# Varying an antibody against a Pseudomonas resolvase HTH domain-containing protein

The surface covered by this antibody Fv consisted of a helical face and an adjoining loop on a resolvase HTH domain-containing protein from Pseudomonas. All structures and outcomes described here were computed, and none came from measurement.

Target sequence: MSKVTHQQKVEAIRNSGLTYAEIAERCDVDTSTIFRIRQGSIADPRYSVGLAIDGLYCGVMRKKAKHAA

Starting design: VH: QVQLVQSGAEVKKPGASVKVSCKASGYTFTTLAINWMRQAPGQGLEWMGWINPKTGSTTYADKFQGRVTFTLDTSISTAYMELSRLRSDDTAVYYCARDGGDYPGLDYWGQGTLVTVSS VL: DVVMTQSPLSLPVTLGQPASISCRSSQSVLAEDNMTFLHWYLQKPGQSPQLLIYLVSKRVSGVPDRFSGSGSGTDFTLKISRVEAEDVGVYYCMQGLQDPYTFGQGTKLEIK

Predicted structure:
Amino acid sequence: MSKVTHQQKVEAIRNSGLTYAEIAERCDVDTSTIFRIRQGSIADPRYSVGLAIDGLYCGVMRKKAKHAA
Amino acid sequence: QVQLVQSGAEVKKPGASVKVSCKASGYTFTTLAINWMRQAPGQGLEWMGWINPKTGSTTYADKFQGRVTFTLDTSISTAYMELSRLRSDDTAVYYCARDGGDYPGLDYWGQGTLVTVSS
Amino acid sequence: DVVMTQSPLSLPVTLGQPASISCRSSQSVLAEDNMTFLHWYLQKPGQSPQLLIYLVSKRVSGVPDRFSGSGSGTDFTLKISRVEAEDVGVYYCMQGLQDPYTFGQGTKLEIK
């Protein structure tokens, strides 16, 4: 299975209820940057942005695992 | 310094195909989408679609679906646009442009490639 | 398709005078969180287009502050407070939200 992309991670974070503005604040970028990562026009975010998205994604996945149990 | 350099002008007959190259430098090629536009002589700009250079995923405007193909050679930081079954109303200047890194919009454009389709 | 309609299509202006260009979209270009993907480009004679304004009103670095963008919903405006000779060219609005991305017809600004 291919590694989960930042596009897919942003989609999961958005589906968990965070707004683009909330994600952007936590990643220290403009709100449009998060929208464009989900859209795919930013194909690969800068390292620091990708790391912050990874952290948010991990938190979302932990929440889903707890509620599923 | 970000730069997009396109291949030279082309003259084609109706029914032929053309392939325009767009070589990027000054940034990491795989990070930002490459968009393709055209501009017929004396006319406005028309968006043709874009390609994600990390995944190779393409989006084509419906008008060009079935006639246009976007490809990549990431080893030389180059995007390609091929338009097939050319007709006279495909005569235009073709542009590549990068999606902006820090903000939306097409922030860097190639110099344009004139494609003339005539019998 | 979202149709972008500019007016006027031809805009002769006296040097130092203000200029105003209207752009109307056939449907909203507002995304979530109040992001309006409406951009303005200038194509100077013989050149490729260059991005001036993104997200309605934000100037690209290096664009003089005599350029300003405004608008909401479907109605947008680019203003030049005092036209200079270097401002000559064709101005395009563009929506970058919905596939296909679409440009206005262009407004040719020239010095009279």
């Amino acid at each position: 299975m291919s590694k989960v992309t930042h596009q897919q991670k942003v989609e999961a974070i958005r589906n968990s209820g965070l707004t683009y503005a909330e994600i952007a604040e936590r990643c220290d970028v403009d709100t449009s940057t998060i929208f464009r990562i989900r859209q795919g026009s930013i194909a690969d975010p800068r390292y620091s942005v990708g790391l912050a998205i990874d952290g948010l994604y991990c938190g979302v996945m932990r929440k889903k695992a707890k509620h599923a149990a | 310094q970000v730069q997009l350099v396109q291949s030279g002008a082309e003259v084609k007959k109706p029914g032929a195909s053309v392939k325009v190259s767009c070589k990027a430098s000054g940034y990491t090629f795989t990070t930002l989408a490459i968009n393709w536009m055209r501009q017929a002589p004396g006319q406005g700009l028309e968006w043709m679609g874009w390609i994600n250079p990390k995944t190779g995923s393409t989006t084509y405007a419906d008008k060009f679906q079935g006639r246009v193909t976007f490809t990549l050679d990431t080893s030389i930081s180059t995007a390609y646009m091929e338009l097939s079954r050319l007709r006279s109303d495909d005569t235009a200047v073709y542009y590549c442009a990068r999606d902006g890194g820090d903000y939306p919009g097409l922030d860097y454009w190639g110099q344009g490639t004139l494609v003339t389709v005539s019998s | 398709d979202v149709v972008m309609t500019q007016s006027p299509l031809s805009l002769p202006v006296t040097l130092g005078q203000p200029a105003s260009i209207s752009c109307r979209s056939s449907q909203s270009v507002l995304a979530e969180d109040n992001m309006t993907f409406l951009h303005w480009y200038l194509q100077k004679p013989g050149q490729s287009p260059q991005l001036l304004i993104y997200l309605v009103s934000k100037r690209v670095s290096g664009v003089p502050d005599r350029f300003s963008g405004s608008g909401s919903g479907t109605d947008f405006t680019l203003k030049i407070s005092r036209v200079e000779a270097e401002d000559v060219g064709v101005y395009y609005c563009m929506q970058g939200l919905q596939d296909p991305y679409t440009f206005g017809q262009g407004t040719k600004l020239e010095i009279k």

Binder residues carry H: for the heavy chain or L: for the light chain, and target residues have no prefix. Numbering is sequential along each chain.

The light chain lay mainly over helical residues, including Y20, T31, S32, F35 and Q39. The heavy chain followed the loop from G40 to R46, and its CDR-H3 also reached S32 and R36.

## Design 1: H:P104Y

H:P104, in CDR-H3, rested against S32 and R36. The prediction classed H:P104Y as affinity-reducing, and the starting design remained the running best. The variant could not be placed reliably on the target. Proline's compact ring may have shaped the loop in a way tyrosine could not.

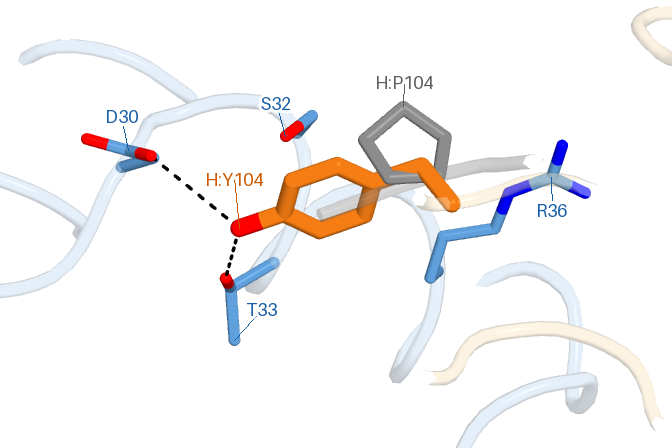
H:P104Y is shown near D30, S32, T33 and R36, with the old side chain gray, the new one orange and target residues blue. Each close-up shows one of several predicted models, with close polar atoms joined by dashes; the text follows the consensus of the predictions, so the two can differ.

## Design 2: H:D99P

H:D99, in CDR-H3, lay against S41. In silico, the H:D99P variant's affinity improved over the running best, and the mutation was kept. Proline only grazed R36 and S41, so the benefit perhaps came from stiffening the loop or removing a poorly accommodated charge.

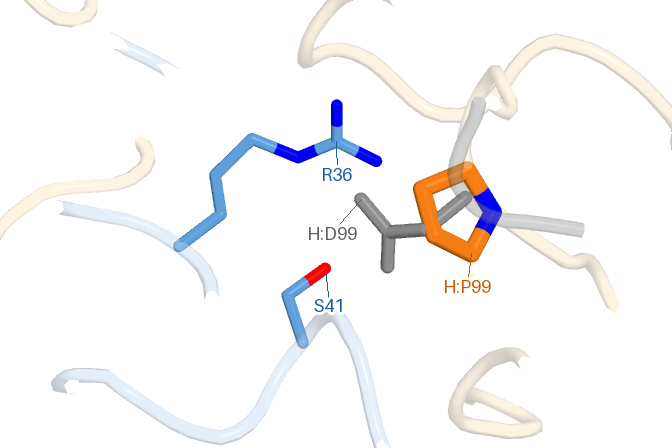
H:D99P is shown with R36 and S41.

## Design 3: H:L32P and L:G96S

H:L32 in CDR-H1 contacted I42, while L:G96 in CDR-L3 brushed Q39. As modelled, the two mutations made the binder far inferior to the running best and were dropped. No dependable binding arrangement emerged. Proline may have distorted the CDR-H1 backbone, but its effect could not be separated from the serine's.

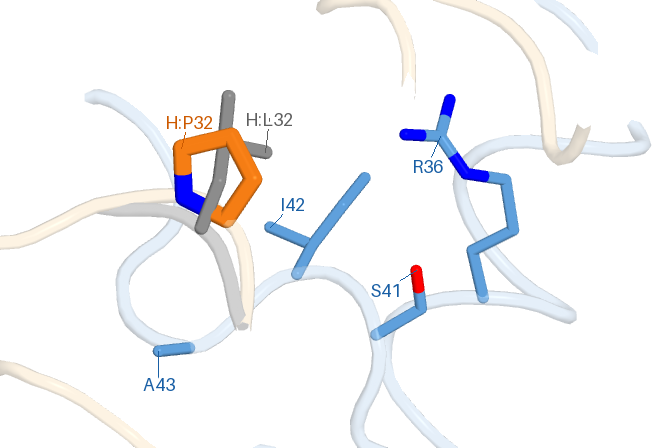
H:L32P is overlaid on the earlier design's pose beside R36, S41, I42 and A43.

## Design 4: H:T31S and H:G101A

H:T31 in CDR-H1 formed backbone-to-backbone hydrogen bonds with A43 and D44 and leaned on D44. H:G101 in CDR-H3 lightly touched R36 and I42. The double variant was predicted to be a stronger binder than the running best, and both mutations were carried forward. Serine kept the hydrogen bonds without the packing, and alanine's contacts stayed marginal, leaving the gain unexplained.

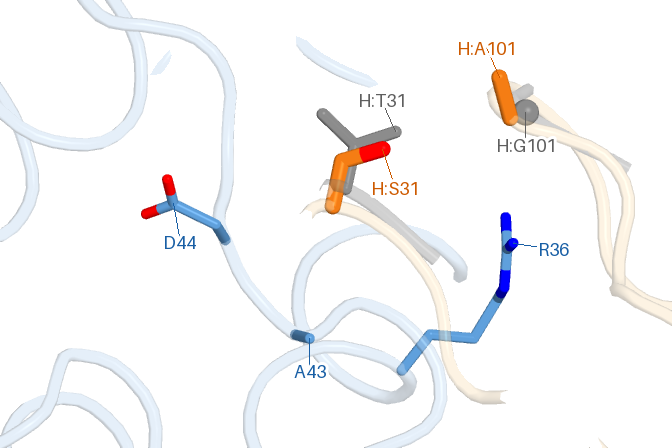
H:T31S and H:G101A are shown with R36, A43 and D44.

## Design 5: H:P99S and H:D102E

In CDR-H3, H:P99 grazed R36 and S41, and H:D102 formed a salt bridge with R46. The computed annotation for the pair was strongly affinity-reducing, and neither was kept. Serine contacted S41 and glutamate preserved the bridge. Elsewhere, L:K58 gained a salt bridge to D30, while L:G96 lost a backbone hydrogen bond to Q39. A looser loop or the longer acid may have shifted the fit.

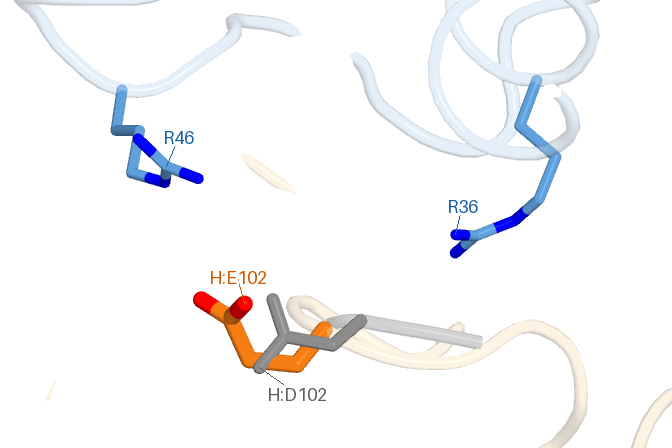
H:D102E is shown with R36 and R46.

## Design 6: H:A101D and H:Y103R

H:A101 skimmed R36 and I42, and the H:Y103 backbone hydrogen-bonded to R36. In silico, this variant's affinity declined relative to the running best, which was retained. The backbone bond survived, but aspartate grazed only R36, and L:M35 lost contact with Y20. Either new charge might have been awkward near R36.

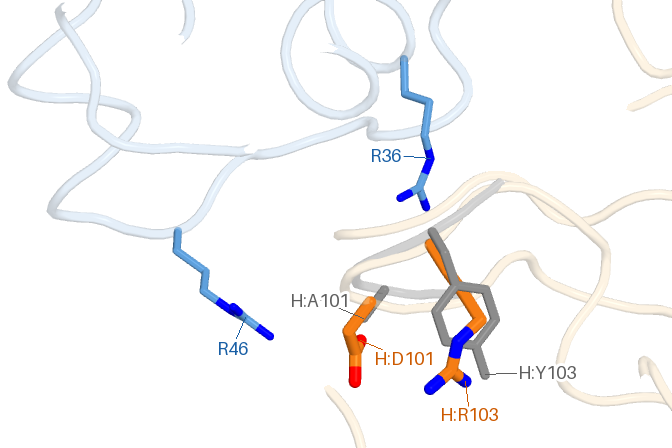
H:A101D and H:Y103R are shown with R36 and R46.

## Design 7: L:M35Y

L:M35, in CDR-L1, nestled against Y20, T31, S32 and F35. For binding the target, L:M35Y was expected to be far inferior to the running best and was set aside. Tyrosine hydrogen-bonded to D30 and contacted D30, T31 and S32, but neither aromatic residue. Its rigid ring was probably too bulky here, outweighing the added bond.

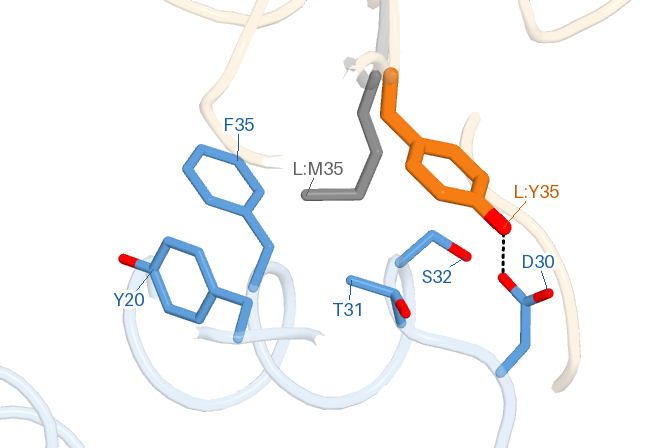
L:M35Y is shown with Y20, D30, T31, S32 and F35.

## Design 8: L:F37E

L:F37, in CDR-L1, met the target's F35. The L:F37E variant was predicted to be a much weaker binder than the running best and was discarded. Its position on the target was uncertain. A carboxylate is costly to remove from water and likely made a poor partner for the nonpolar ring.

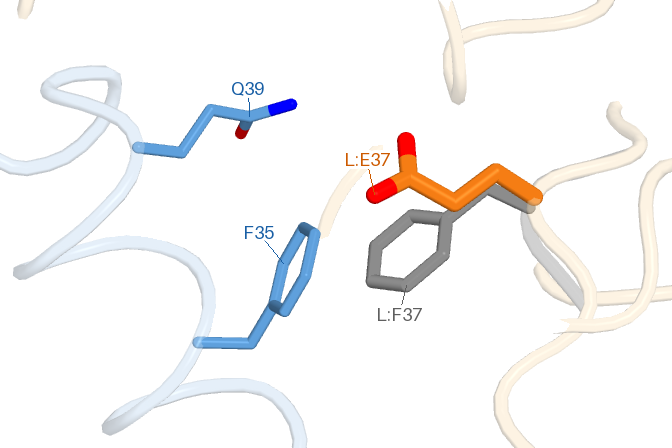
L:F37E is overlaid on the earlier design's pose beside F35 and Q39.

## Design 9: L:A31W

L:A31, in CDR-L1, also touched F35. The prediction marked L:A31W as strongly affinity-reducing, so alanine stayed. Tryptophan reached both Y20 and F35, but L:M35 lost its contact with F35, suggesting that the large indole crowded its neighbours.

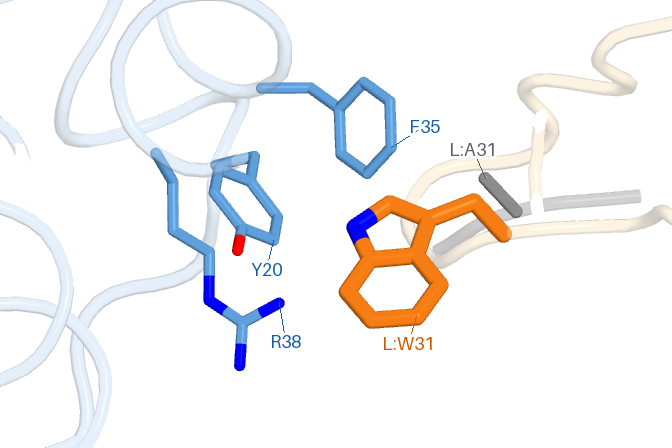
L:A31W is shown with Y20, F35 and R38.

## Design 10: H:P53Y

H:P53, in CDR-H2, made only glancing contact with A43. In silico, the H:P53Y variant's affinity fell far below that of the running best, and proline was retained. No trustworthy pose was obtained. Proline may have mattered for loop shape, or tyrosine may have lacked room.

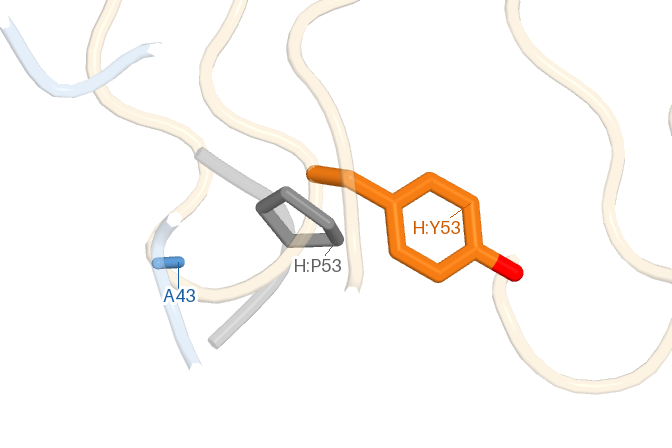
H:P53Y is shown with A43.

## Design 11: H:K54Y and H:Y103L

H:K54 in CDR-H2 lay against D44 and formed a salt bridge with it, while the H:Y103 backbone bonded to R36. In predicted binding, the pair left the binder on par with the running best and was not adopted. Tyrosine covered A43 and D44, leucine kept the backbone bond, and L:K58 gained a salt bridge to D30. The new contacts may have offset the lost D44 bridge.

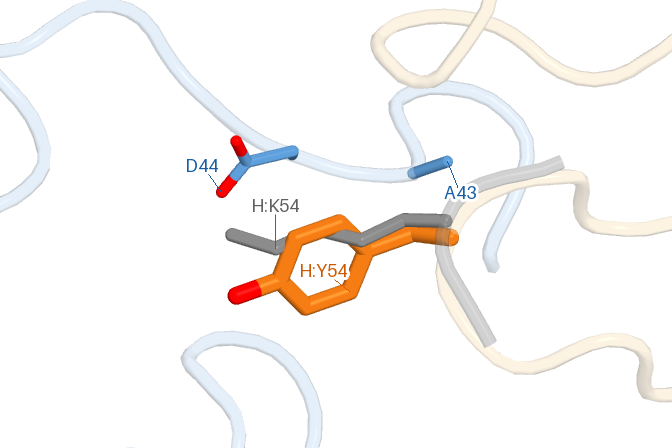
H:K54Y is shown with A43 and D44.

## Design 12: L:A31L

L:A31 offered F35 only a methyl group. The L:A31L variant was computed to be a stronger binder than the running best and replaced it. Leucine spanned Y20 and F35. L:E32 gained contact with T19 and a hydrogen bond to the Y20 backbone, and L:N34 met T31. Meanwhile, L:D33 lost its Y20 packing and its bonds to the Y20 and A21 backbones. Leucine apparently filled the space without the crowding suspected for tryptophan.

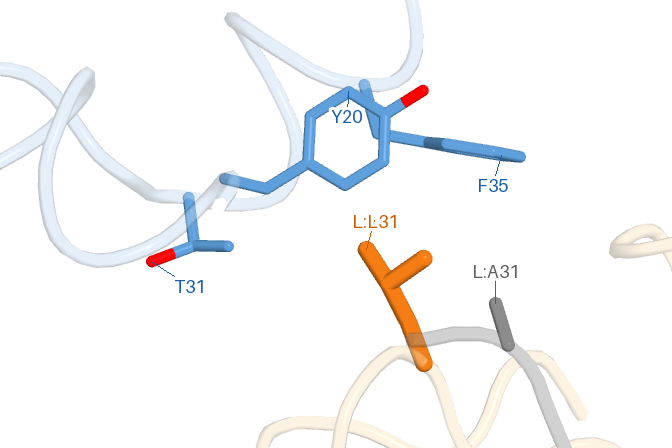
L:A31L is shown with Y20, T31 and F35.

## Design 13: H:T30S and H:A33L

In CDR-H1, H:T30 brushed A43 and D44, while H:A33 sat against S41 and shared a backbone-to-backbone hydrogen bond with it. The pair's predicted annotation was strongly affinity-reducing, and both were dropped. The complex could not be modelled with confidence. Leucine may have pushed the paired backbones apart, although neither mutation was tested alone.

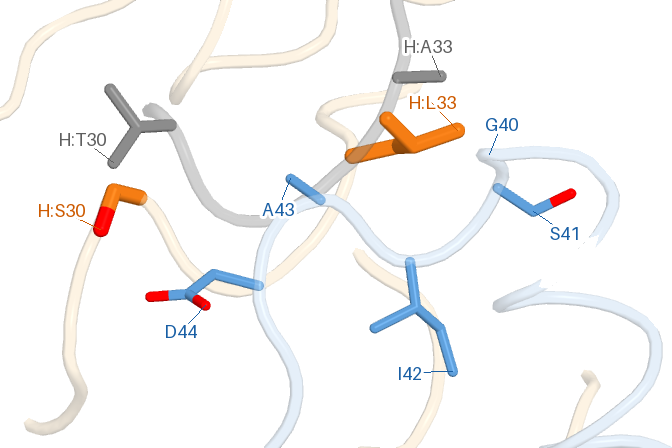
H:A33L and H:T30S are shown with G40, S41, I42, A43 and D44.

## Design 14: H:S31T

H:S31 bonded through its backbone to A43 and D44. In silico, restoring threonine gave affinity on par with the running best, so serine stayed. Threonine kept those bonds and regained packing against D44. Its methyl group seemed unimportant, which pointed to H:G101A as the likelier contributor in design 4.

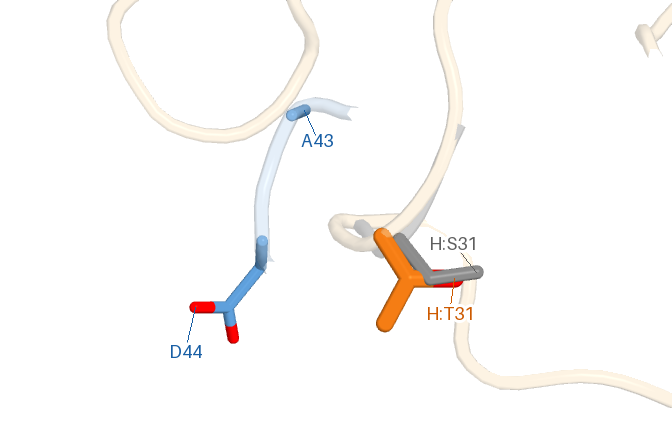
H:S31T is shown with A43 and D44.

## Design 15: L:M35V

By this stage, L:M35 contacted only T31 and S32. As modelled, L:M35V made the binder superior to the running best and was kept. Valine held both contacts. L:E32 gained a hydrogen bond to the A21 backbone but lost its salt bridge with R14, and L:N34 left T31. With L:L31 covering the aromatic residues, a shorter, less flexible side chain plausibly fitted better.

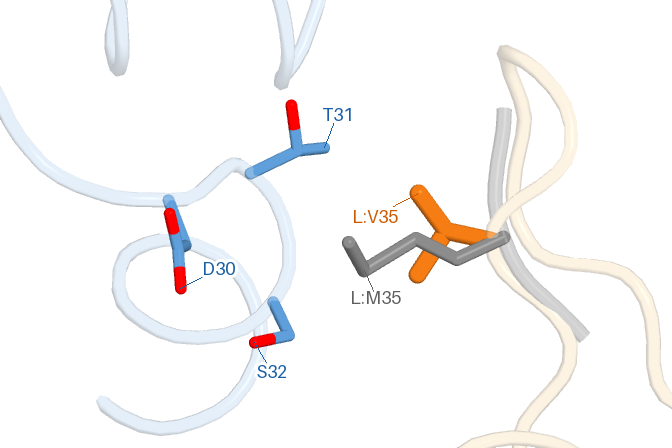
L:M35V is shown with D30, T31 and S32.

## Design 16: L:F37K

L:F37 now rested on S32 and F35. The L:F37K variant was predicted to bind much more weakly than the running best and was rejected. Lysine still touched F35 and hydrogen-bonded to S32, while H:P104 lost contact with S32. As with glutamate, a charged chain seemed a poor substitute for the ring.

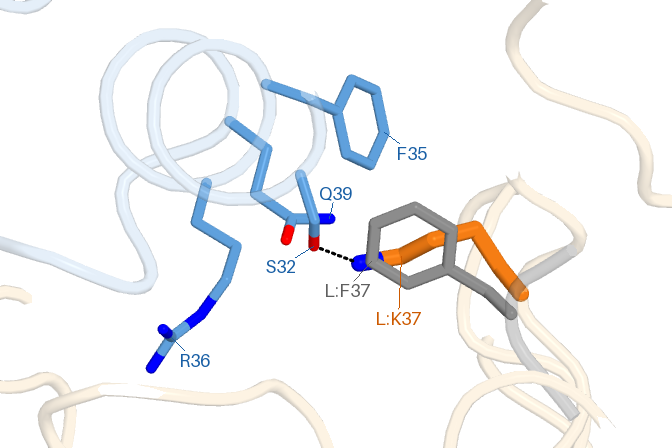
L:F37K is shown with S32, F35, R36 and Q39.

## Design 17: L:D99L

L:D99, in CDR-L3, had no consistent contact with the target. The computed annotation for L:D99L was affinity-enhancing, and this variant became the running best. Leucine settled against Q39, and the L:L97 backbone gained a hydrogen bond to that residue. The nonpolar side chain may have helped hold the glutamine among its bonding partners.

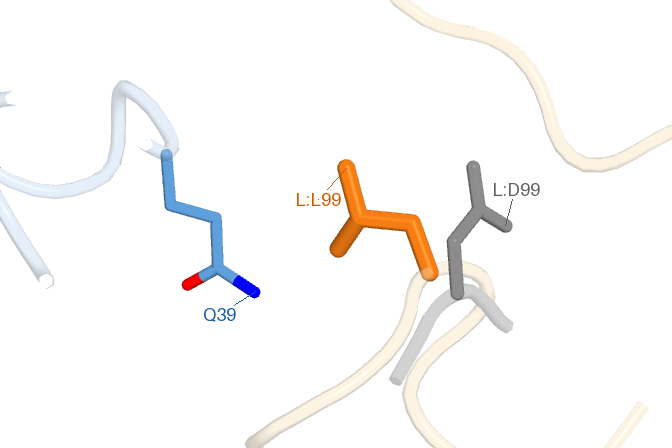
L:D99L is shown with Q39.

## Design 18: H:W50A and L:F37N

H:W50 in CDR-H2 covered Q39, G40 and S41, and L:F37 contacted S32 and F35. In silico, the double variant's affinity declined sharply relative to the running best, and neither mutation was kept. Alanine made no lasting contact, asparagine only skimmed F35, and L:G96 lost its backbone bond to Q39. Lost aromatic surface was the probable cause, though each mutation's share was unknown.

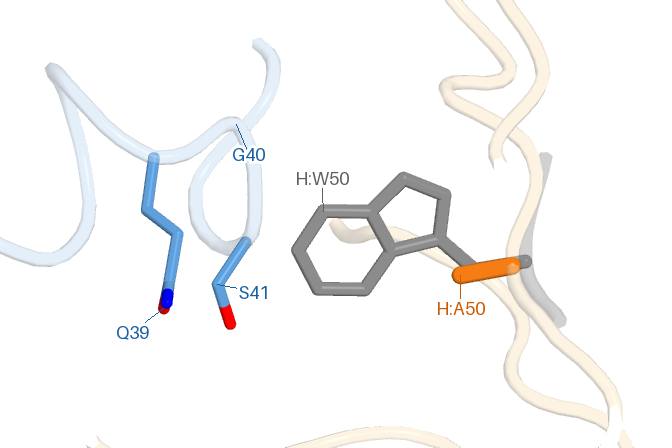
H:W50A is shown with Q39, G40 and S41.

## What the predictions favored

The overall best was design 17, carrying H:T31S, H:D99P, H:G101A, L:A31L, L:M35V and L:D99L. It was predicted to bind far better than the start, and its interface was modelled with confidence.

Final design: VH: QVQLVQSGAEVKKPGASVKVSCKASGYTFTSLAINWMRQAPGQGLEWMGWINPKTGSTTYADKFQGRVTFTLDTSISTAYMELSRLRSDDTAVYYCARPGADYPGLDYWGQGTLVTVSS VL: DVVMTQSPLSLPVTLGQPASISCRSSQSVLLEDNVTFLHWYLQKPGQSPQLLIYLVSKRVSGVPDRFSGSGSGTDFTLKISRVEAEDVGVYYCMQGLQLPYTFGQGTKLEIK

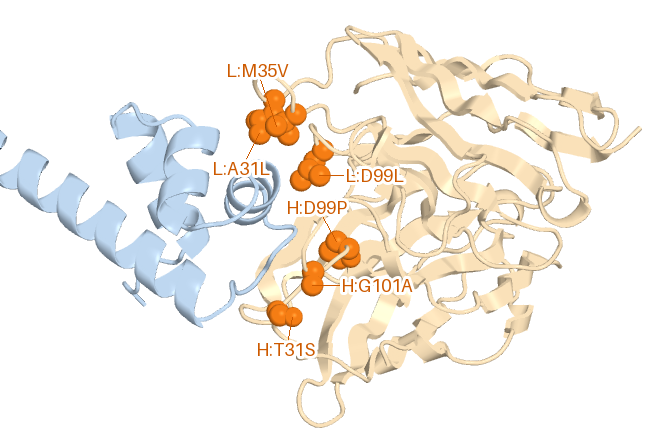
The whole final complex is shown with the target pale blue, the binder pale orange and side chains that differ from the start as orange spheres.

Along the target's loop, the predictions favored backbone pairing through serine or threonine at H:31 and a small alanine at H:33, with H:W50 providing a broad ring. CDR-H3 fared best with proline at H:99 and H:104, alanine at H:101, and H:D102 facing R46. On the helices, the preference was for nonpolar side chains of matched size: leucine at L:31 against Y20 and F35, valine at L:35 against T31 and S32, phenylalanine at L:37 against F35, and leucine at L:99 against Q39.

The predictions disfavored charge at L:37 and large aromatic rings at L:31, L:35, H:53 and H:104. Paired mutations argued, less certainly, against proline at H:32, bulk at H:33 and removing the ring at H:50.